# Reshaping an antibody against a dihydroneopterin aldolase/epimerase domain

A tryptophan, set in a helix and neighbored by phenylalanines, marks the site this antibody faces. The target is a dihydroneopterin aldolase/epimerase domain-containing protein from Oxalobacteraceae. All structures and outcomes here were predicted by a model, and none came from experiment.

Target sequence: MDTRVISWTIEVADINTQLRVGIWDHEREFQPIRINLSLRAIAPAFPDTIEDCLNYQPICRWITEEWPKQPHTPLLETKMRELMTFVFNFDARVEWVDLAISKPTAISEAYGVGIRMALSRADFEVAFRQSVVAPSVVRHLNNAVLSL

Starting antibody Fv: VH: QVQLQQSDAELVKPGASVKISCKASGYLSTFSNTHWVKQKPEQGLEWIGYIFPLIDKTKYNEKFKGKATLTADKSSSTAYMQLNSLTSEDSAVYFCKMSLVDYWGQGTTLTVSS VL: DIVMTQSQKFMSTSLGNRVSVTCKASQNVRKRLAWFQQKPGQSPKTLIYSASRRVSGVPDRFTGSGSGTDFTLTINNVQSEDLAEYFCQQDFNEPLTFGGGTKLEIK

The predicted pose of the binder on its target:
């Protein structure tokens, strides 16, 4: 059997949800959020079964049904971190994610304003991996900052 | 700071069941997979499986299907592993580890004695 | 299953020396390889992930290298606190599998 693997791209275009995100008082309530998600997943060059392919339906369902239940965050970047972490942890075969999050109603003159980020799994690990930080290491970092 | 706290050691009889817990603290712990690993003296480490609590996705090493059941409580950030039909071969230290945390839990020693 | 082989079960060295712990995978695992340290009486901890990336707080005398099937954990300037068992793990394909371990003794 051919064990050669390649990357397949899955596109989820213009999925809509509602989130509590932003620094203004009215943004403590739900607002429309538009998501564009592209991801690459490792799969066999010639898939034979459903398990050979990444199932994107649970990702879409979580974005629309469960992610809105997360607490309000002041920064859209925090929501970016949440969704990036979710997608990379969803399936180990995910090797790259391109994610755009926008507020379609935040500025009346614009179709939407937002942020976009693309990360490989290696870059995700560097950017978002949380290590248990020893107390002495944390205090050294704090002292260095305070000394400046 | 993320910490993993496992439940206390267990002494049980053959045929019983046991449920081991692993509680995480920290914001991103809710987005992590929790892995479970078995270690016996003078033997290597064996991966039991993982759970992704946000969507209740579980994966098991085939060796542990029917032996282990993985569950989680998202509201308390606690993962659980139930081991059924215990035998002396199940006597081991069991560890949890989260995919985004670089430390393992402290381990839970299970002793199955007749 | 992907078999992870650490051919050296025991290694002895002196303080200040350099040692290399090897790990061979039965299949290509790209860089999906981690190194763990387990000191006597303690739980394991992660030293290296993604084959070569150090966990924050791990001394830089620990380095990981390799890709594909052949991997190395190098410990430079060995210290007394490095007395431990070291094992590799792949997360490329399920079931996740570990090497058999290498016990490092300091003499």
């Amino acid at each position: 059997m051919d064990t050669r693997v390649i990357s397949w791209t899955i596109e989820v275009a213009d999925i809509n949800t509602q989130l509590r995100v932003g620094i203004w008082d009215h943004e403590r309530e739900f607002q429309p959020i538009r998501i564009n998600l592209s991801l690459r997943a490792i799969a066999p060059a010639f898939p034979d079964t459903i398990e050979d392919c990444l199932n994107y339906q649970p990702i879409c369902r979580w974005i629309t049904e469960e992610w809105p239940k997360q607490p309000h965050t002041p920064l859209l970047e925090t929501k970016m971190r949440e969704l990036m972490t979710f997608v990379f942890n969803f399936d180990a075969r995910v090797e790259w994610v391109d994610l755009a999050i926008s507020k379609p109603t935040a500025i009346s003159e614009a179709y939407g304003v937002g942020i976009r980020m693309a990360l490989s799994r290696a870059d995700f690990e560097v950017a978002f991996r949380q290590s248990v930080v020893a107390p002495s290491v944390v205090r050294h970092l704090n002292n260095a900052v305070l000394s400046l | 700071q993320v910490q993993l706290q496992q439940s206390d050691a267990e002494l049980v009889k053959p045929g019983a069941s046991v449920k081991i817990s692993c509680k995480a603290s920290g914001y991103l712990s809710t987005f992590s997979n929790t892995h479970w690993v078995k270690q016996k003296p003078e033997q290597g480490l064996e991966w039991i499986g993982y759970i992704f609590p946000l969507i209740d996705k579980t994966k098991y090493n085939e060796k542990f299907k029917g032996k282990a059941t993985l569950t989680a409580d998202k509201s308390s950030s606690t993962a659980y592993m139930q081991l059924n039909s215990l035998t002396s071969e199940d006597s081991a230290v069991y560890f949890c580890k989260m995919s985004l945390v670089d430390y393992w839990g402290q381990g839970t020693t299970l002793t199955v004695s007749s | 299953d992907i078999v992870m082989t650490q051919s050296q079960k025991f290694m002895s060295t002196s303080l200040g020396n350099r040692v290399s712990v090897t790990c061979k995978a039965s299949q290509n695992v790209r860089k999906r390889l981690a190194w763990f340290q387990q000191k006597p009486g303690q739980s394991p901890k992660t030293l290296i992930y993604s084959a070569s990336r150090r966990v924050s707080g791990v001394p830089d005398r620990f380095t990981g290298s390799g890709s594909g099937t052949d991997f190395t954990l190098t410990i430079n300037n060995v210290q007394s606190e490095d007395l431990a068992e070291y094992f590799c793990q792949q997360d490329f394909n399920e079931p996740l599998t570990f090497g058999g371990g290498t016990k490092l003794e300091i003499k």

Numbering runs sequentially along each chain, not by an antibody scheme. Each mutant was built on, and compared with, the best design so far, called the baseline.

## 1. Heavy-chain Ile55→Thr

Ile55, in CDR-H2, lay against target Phe86 and Phe90. Its replacement was predicted to destabilize the complex severely and was dropped. No reliable binding pose emerged. Threonine is smaller and carries a hydroxyl, probably a poor match for these nonpolar rings.

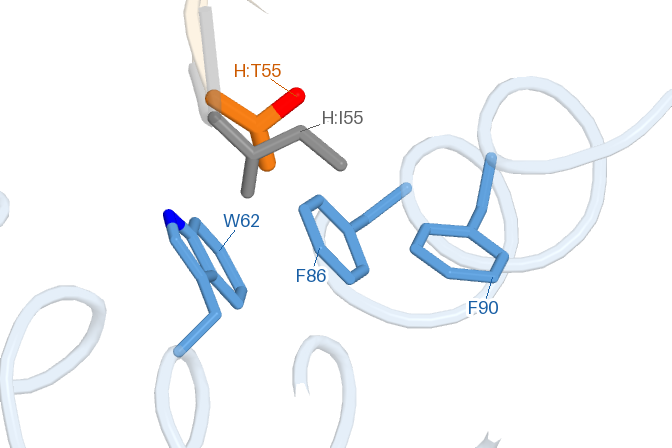
Heavy-chain Ile55→Thr, overlaid on the baseline pose near Trp62, Phe86 and Phe90, with the old side chain gray, the new one orange and target residues blue. Each close-up shows one of several predicted models, with close polar atoms joined by dashes; the description keeps to bonds found in a majority of the models.

## 2. Heavy-chain Leu100→Phe + Val101→Thr + light-chain Glu94→Tyr

In CDR-H3, Leu100 touched target Phe124, while Val101 had no lasting contact. Neither did Glu94 in CDR-L3. The mutant came out ahead in the prediction and became the baseline.

Phe100 reached target Phe88, Asn89, Arg121, Phe124 and Glu125. Tyr94 rested on target Ala92 and hydrogen-bonded to its backbone, while Thr101 stayed unengaged. The larger rings plausibly filled empty space, though no single substitution can be credited.

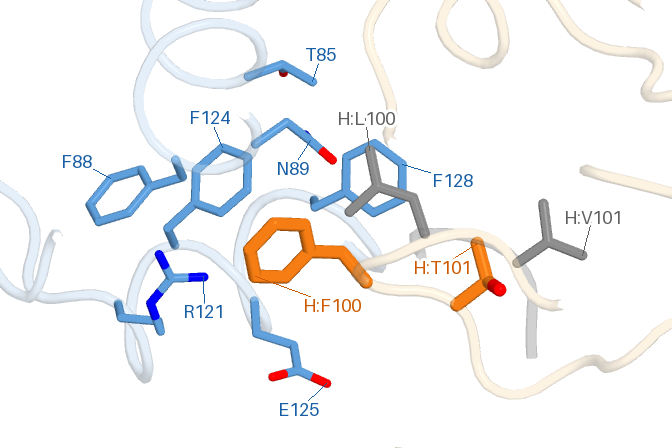
Heavy-chain Leu100→Phe + Val101→Thr, with target residues including Phe88, Asn89, Phe124 and Glu125.

## 3. Light-chain Ser56→Thr

Ser56, in CDR-L2, formed a hydrogen bond with target Gln130. The prediction was essentially unchanged, so serine stayed. Thr56 made no persistent contact, suggesting that the bond had contributed little.

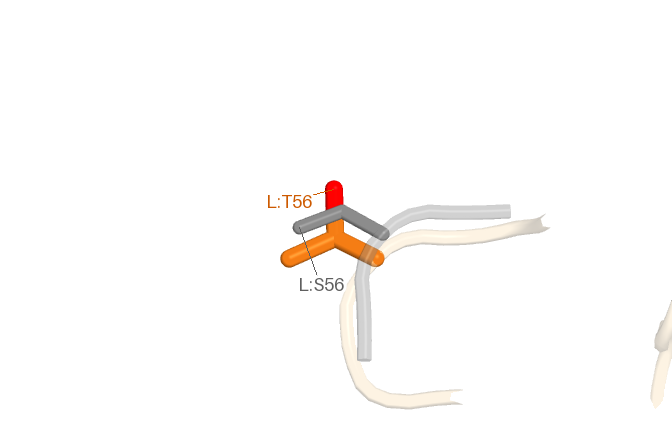
Light-chain Ser56→Thr, with the old binder overlaid on the new pose and no target residue near enough to draw.

## 4. Light-chain Arg53→Lys

Arg53, also in CDR-L2, touched target Ala122 and formed a salt bridge with Asp123. The mutant performed on a par with the baseline in silico and was not kept. Lys53 retained the charge but leaned on target Val126 instead, so the salt bridge appeared dispensable.

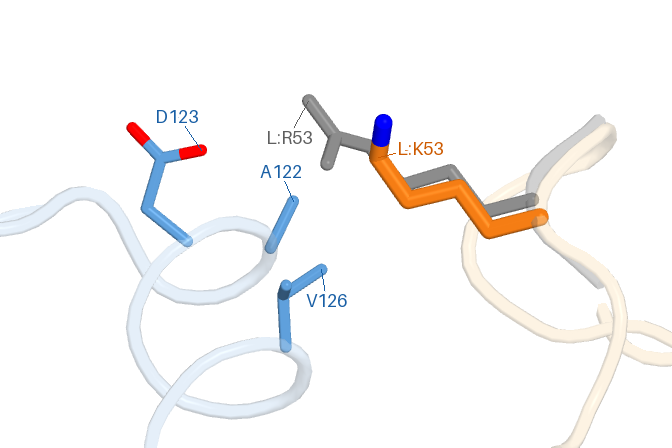
Light-chain Arg53→Lys beside target Ala122, Asp123 and Val126.

## 5. Heavy-chain Leu28→Thr

Leu28, in CDR-H1, rested against target Arg81. The substitution came out level in the prediction, and leucine remained. Thr28 lost that contact, and heavy-chain Tyr27 let go of target Glu82. Neither interaction seemed to bear much load.

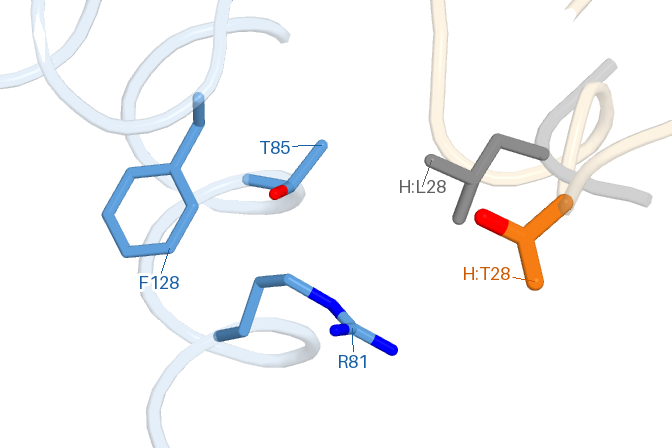
Heavy-chain Leu28→Thr near target Arg81, Thr85 and Phe128.

## 6. Heavy-chain Leu28→Tyr + light-chain Arg32→Asn + Tyr49→Arg

Leu28 still touched target Arg81. Arg32, in CDR-L1, hydrogen-bonded to the backbone of target Ala92 and lay against Arg121 despite their like charges. Framework Tyr49 covered target Glu125 and Val126.

The combination badly underperformed in silico and was discarded. The model could not place it with confidence. Losing the Arg32 bond or the Tyr49 ring may have mattered, as may the added bulk at position 28.

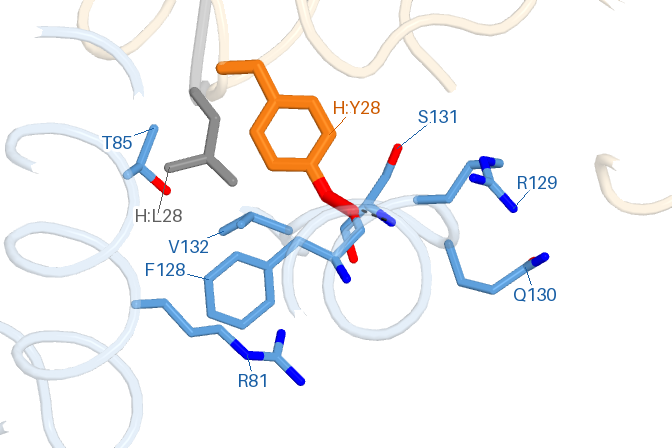
Heavy-chain Leu28→Tyr, with target residues including Arg81, Thr85 and Phe128.

## 7. Heavy-chain Phe31→Tyr + Phe52→Arg + light-chain Tyr94→Asp

Phe31, in CDR-H1, contacted target Trp62, Gln70, Glu82 and Thr85, and its backbone bonded to Asn89. Phe52, in CDR-H2, sat on target Phe86, Asn89 and Phe90. Tyr94 held target Ala92.

This mutant fell far behind in the prediction and was set aside, with no dependable pose to inspect. Arg52 is a reasonable suspect, since burying a charge against nonpolar rings is costly. Asp94 might also have been repelled by target Asp91.

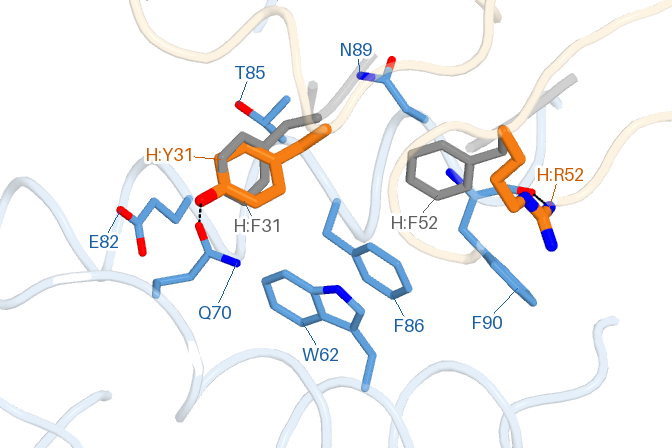
Heavy-chain Phe31→Tyr + Phe52→Arg, with target residues including Trp62, Glu82, Phe86 and Phe90.

## 8. Heavy-chain Ser32→Asn

Ser32, in CDR-H1, only grazed target Thr85 and Asn89. The substitution was predicted to stabilize the complex and entered the baseline.

Asn32 pressed against target Asn89 and hydrogen-bonded to it. Its longer side chain probably bridged a gap that serine could not. Heavy-chain Tyr27 also traded target Glu82 for Arg81 and a backbone bond to Gln130, so loop rearrangement may have contributed.

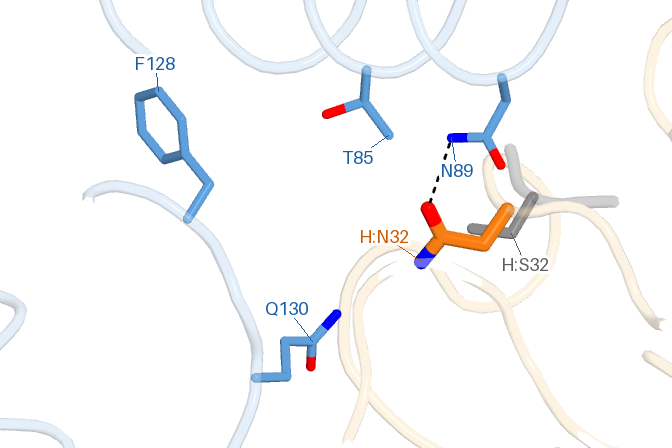
Heavy-chain Ser32→Asn near target Thr85, Asn89, Phe128 and Gln130.

## 9. Heavy-chain Tyr50→Arg + light-chain Tyr49→Lys + Ser50→Gly

Heavy-chain Tyr50 brushed target Phe90. Light-chain Tyr49 now lay on target Glu125 and Arg129, while Ser50 skimmed Ala122 and Glu125. The mutant underperformed in silico and was not retained.

The pose shifted. Arg50 still only brushed Phe90, Lys49 scarcely reached Glu125, and Gly50 lost touch. Heavy-chain Asn33 gained a bond to target Asn89, but Tyr27 lost its contacts and Ile55 left target Trp62. Both mutants lacking light-chain Tyr49 had now fared worse, hinting that its flat ring suits this helix, although neither tested it alone.

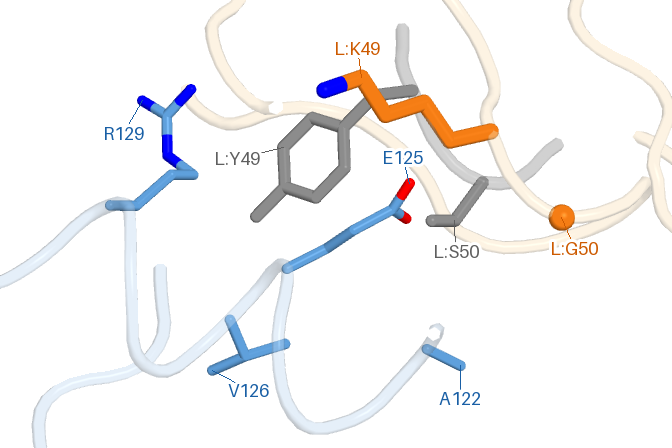
Light-chain Tyr49→Lys + Ser50→Gly facing target Ala122, Glu125, Val126 and Arg129.

## 10. Heavy-chain Phe31→Tyr + Phe52→Leu + light-chain Phe92→Leu

Phe31 still met target Trp62, Gln70, Glu82, Thr85 and Asn89, and Phe52 covered Phe86, Asn89 and Phe90. Phe92, in CDR-L3, touched target Ile42. The trio outperformed the baseline in silico and replaced it.

Tyr31 gained a hydrogen bond to target Glu82 and reached Phe86 while leaving Gln70. Leu52 kept Phe86 and Asn89, and Leu92 made only glancing contact. Heavy-chain Phe100 extended to target Phe128. Meanwhile, heavy-chain Asn32 and Tyr27 lost their hydrogen bonds, and Lys57 lost its salt bridge to target Asp91.

The Tyr31 hydroxyl offers a plausible, unproven explanation. Its presence here also suggests that mutant 7 suffered from its charged substitutions.

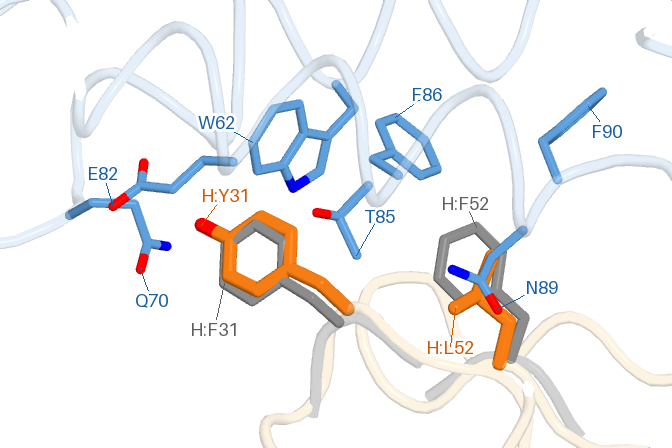
Heavy-chain Phe31→Tyr + Phe52→Leu, with target residues including Trp62, Glu82, Phe86 and Asn89.

## 11. Heavy-chain Thr101→Ile + light-chain Arg30→Val + Tyr94→Glu

Thr101 now bonded through its backbone to target Arg129. Arg30, in CDR-L1, touched target Ile42, and Tyr94 still held Ala92. Predicted stability hardly moved, and the baseline stood.

Ile101 settled on target Phe128, Val30 grazed Val5 and Ile42, and Glu94 made no lasting contact. Light-chain Arg53 and Leu92 picked up target Ala122 and Ile42, respectively. Gains may have offset losses, but Tyr94 was evidently not essential in this setting.

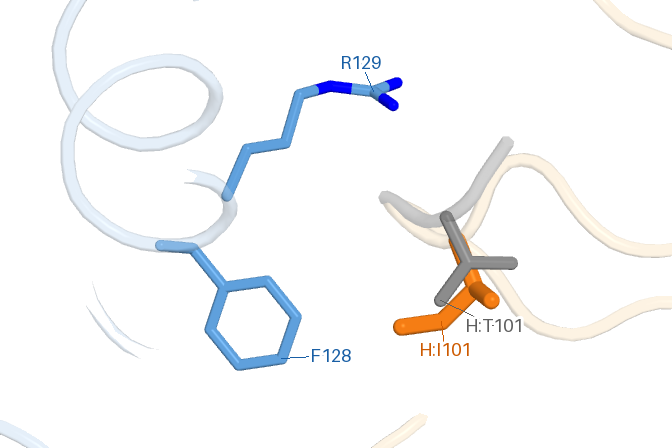
Heavy-chain Thr101→Ile beside target Phe128 and Arg129.

## 12. Heavy-chain Phe100→Leu + light-chain Asp91→Ser + Leu92→Phe

Phe100 spanned target Phe88, Asn89, Arg121, Phe124, Glu125 and Phe128. In CDR-L3, Asp91 brushed target Ala92, and Leu92 brushed Ile42 and Ala92. These substitutions were predicted to destabilize the complex sharply and were rejected.

Leu100 retained only Asn89 and Phe124, and heavy-chain Asn33 and Thr101 each lost a backbone bond. Ser91 remained marginal, Phe92 contacted target Val5 and Ile42, and light-chain Ser50 bonded to target Glu125. Read alongside mutant 2, this points to the ring at position 100, though it was never changed alone.

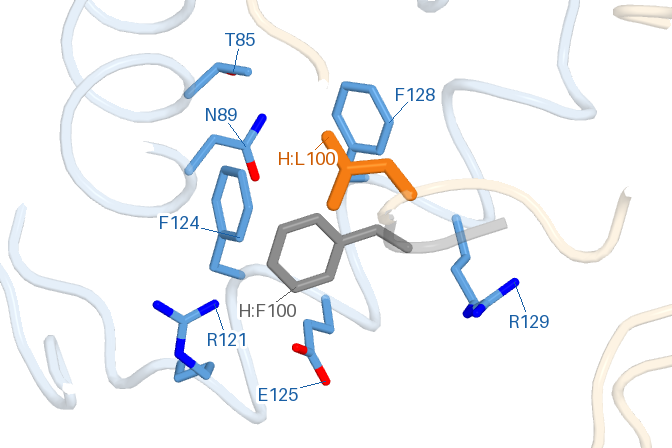
Heavy-chain Phe100→Leu, with target residues including Asn89, Arg121, Phe124 and Phe128.

## 13. Heavy-chain Tyr27→Trp + Asn33→Trp + Phe100→Trp

Tyr27 had no stable contact by now. Asn33, in CDR-H1, lay against target Asn89 with hydrogen bonds involving both backbones, and Phe100 occupied its pocket around target Phe124.

In the prediction, the mutant came out far behind and was abandoned. No convincing pose was found. Tryptophan was probably too large at position 33, position 100 or both.

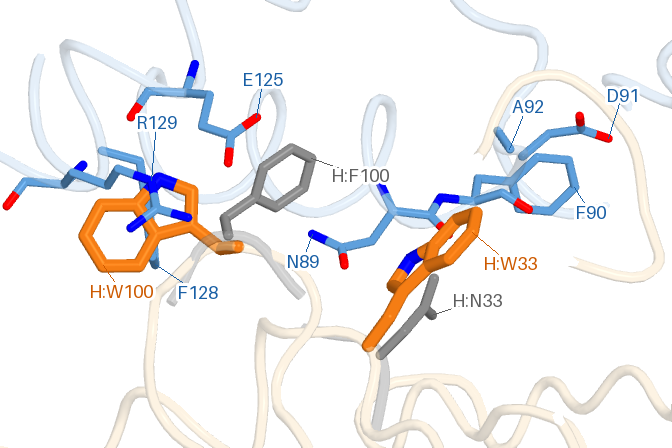
Heavy-chain Phe100→Trp + Asn33→Trp, overlaid on the baseline pose near target residues including Asn89, Asp91 and Phe128.

## 14. Heavy-chain Tyr27→Met + Asn33→Met + Ile55→Val

Tyr27 was unengaged, Asn33 gripped target Asn89, and Ile55 touched target Trp62, Phe86 and Phe90. The mutant underperformed by a wide margin in silico, leaving the baseline in place.

Met27 stayed unengaged and Val55 kept the same partners. Met33 touched target Asn89 and Asp91 but could not hydrogen-bond to the Asn89 backbone. That loss, or looser packing by valine, may have hurt. With other contacts gained, including the heavy-chain Lys57 salt bridge, the contacts do not fully explain so large a drop.

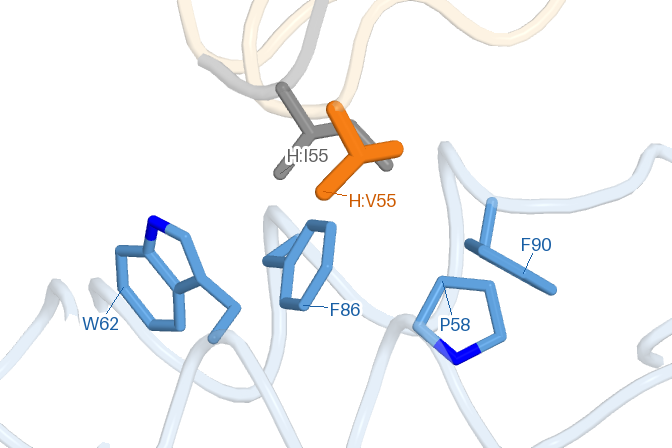
Heavy-chain Ile55→Val near target Pro58, Trp62, Phe86 and Phe90.

## What this target wants from a binder

Mutant 10 was the best design, far ahead of the start in the prediction and with a confidently modelled interface. It carried heavy-chain Phe31→Tyr + Ser32→Asn + Phe52→Leu + Leu100→Phe + Val101→Thr and light-chain Phe92→Leu + Glu94→Tyr.

Final sequence: VH: QVQLQQSDAELVKPGASVKISCKASGYLSTYNNTHWVKQKPEQGLEWIGYILPLIDKTKYNEKFKGKATLTADKSSSTAYMQLNSLTSEDSAVYFCKMSFTDYWGQGTTLTVSS VL: DIVMTQSQKFMSTSLGNRVSVTCKASQNVRKRLAWFQQKPGQSPKTLIYSASRRVSGVPDRFTGSGSGTDFTLTINNVQSEDLAEYFCQQDLNYPLTFGGGTKLEIK

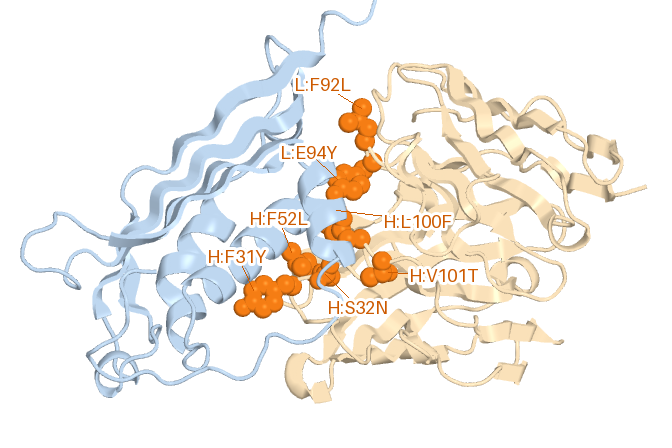
The final complex, with the target pale blue, the binder pale orange and side chains that differ from the start as orange spheres.

The predictions favor nonpolar side chains at heavy-chain 52, 54 and 55, covering target Trp62, Phe86 and Phe90. They favor phenylalanine at heavy-chain 100 among target Phe88, Phe124 and Phe128, and tyrosine at heavy-chain 31 within reach of target Glu82. Around target Asn89, compact amides at heavy-chain 32 and 33 appear to fit best.

Supporting contacts came from light-chain Tyr49 on the target's Glu125 helix, light-chain Arg32 at the target Ala92 backbone, and heavy-chain Asp102 paired with target Arg129. Light-chain 53 and 56 and heavy-chain 28 tolerated modest changes.

The clearest thing to avoid is a small polar residue at heavy-chain 55. Less certainly, because the evidence came from combined substitutions, the predictions disfavor charge at heavy-chain 52 or light-chain 49, bulk at heavy-chain 33, and leucine or tryptophan at heavy-chain 100.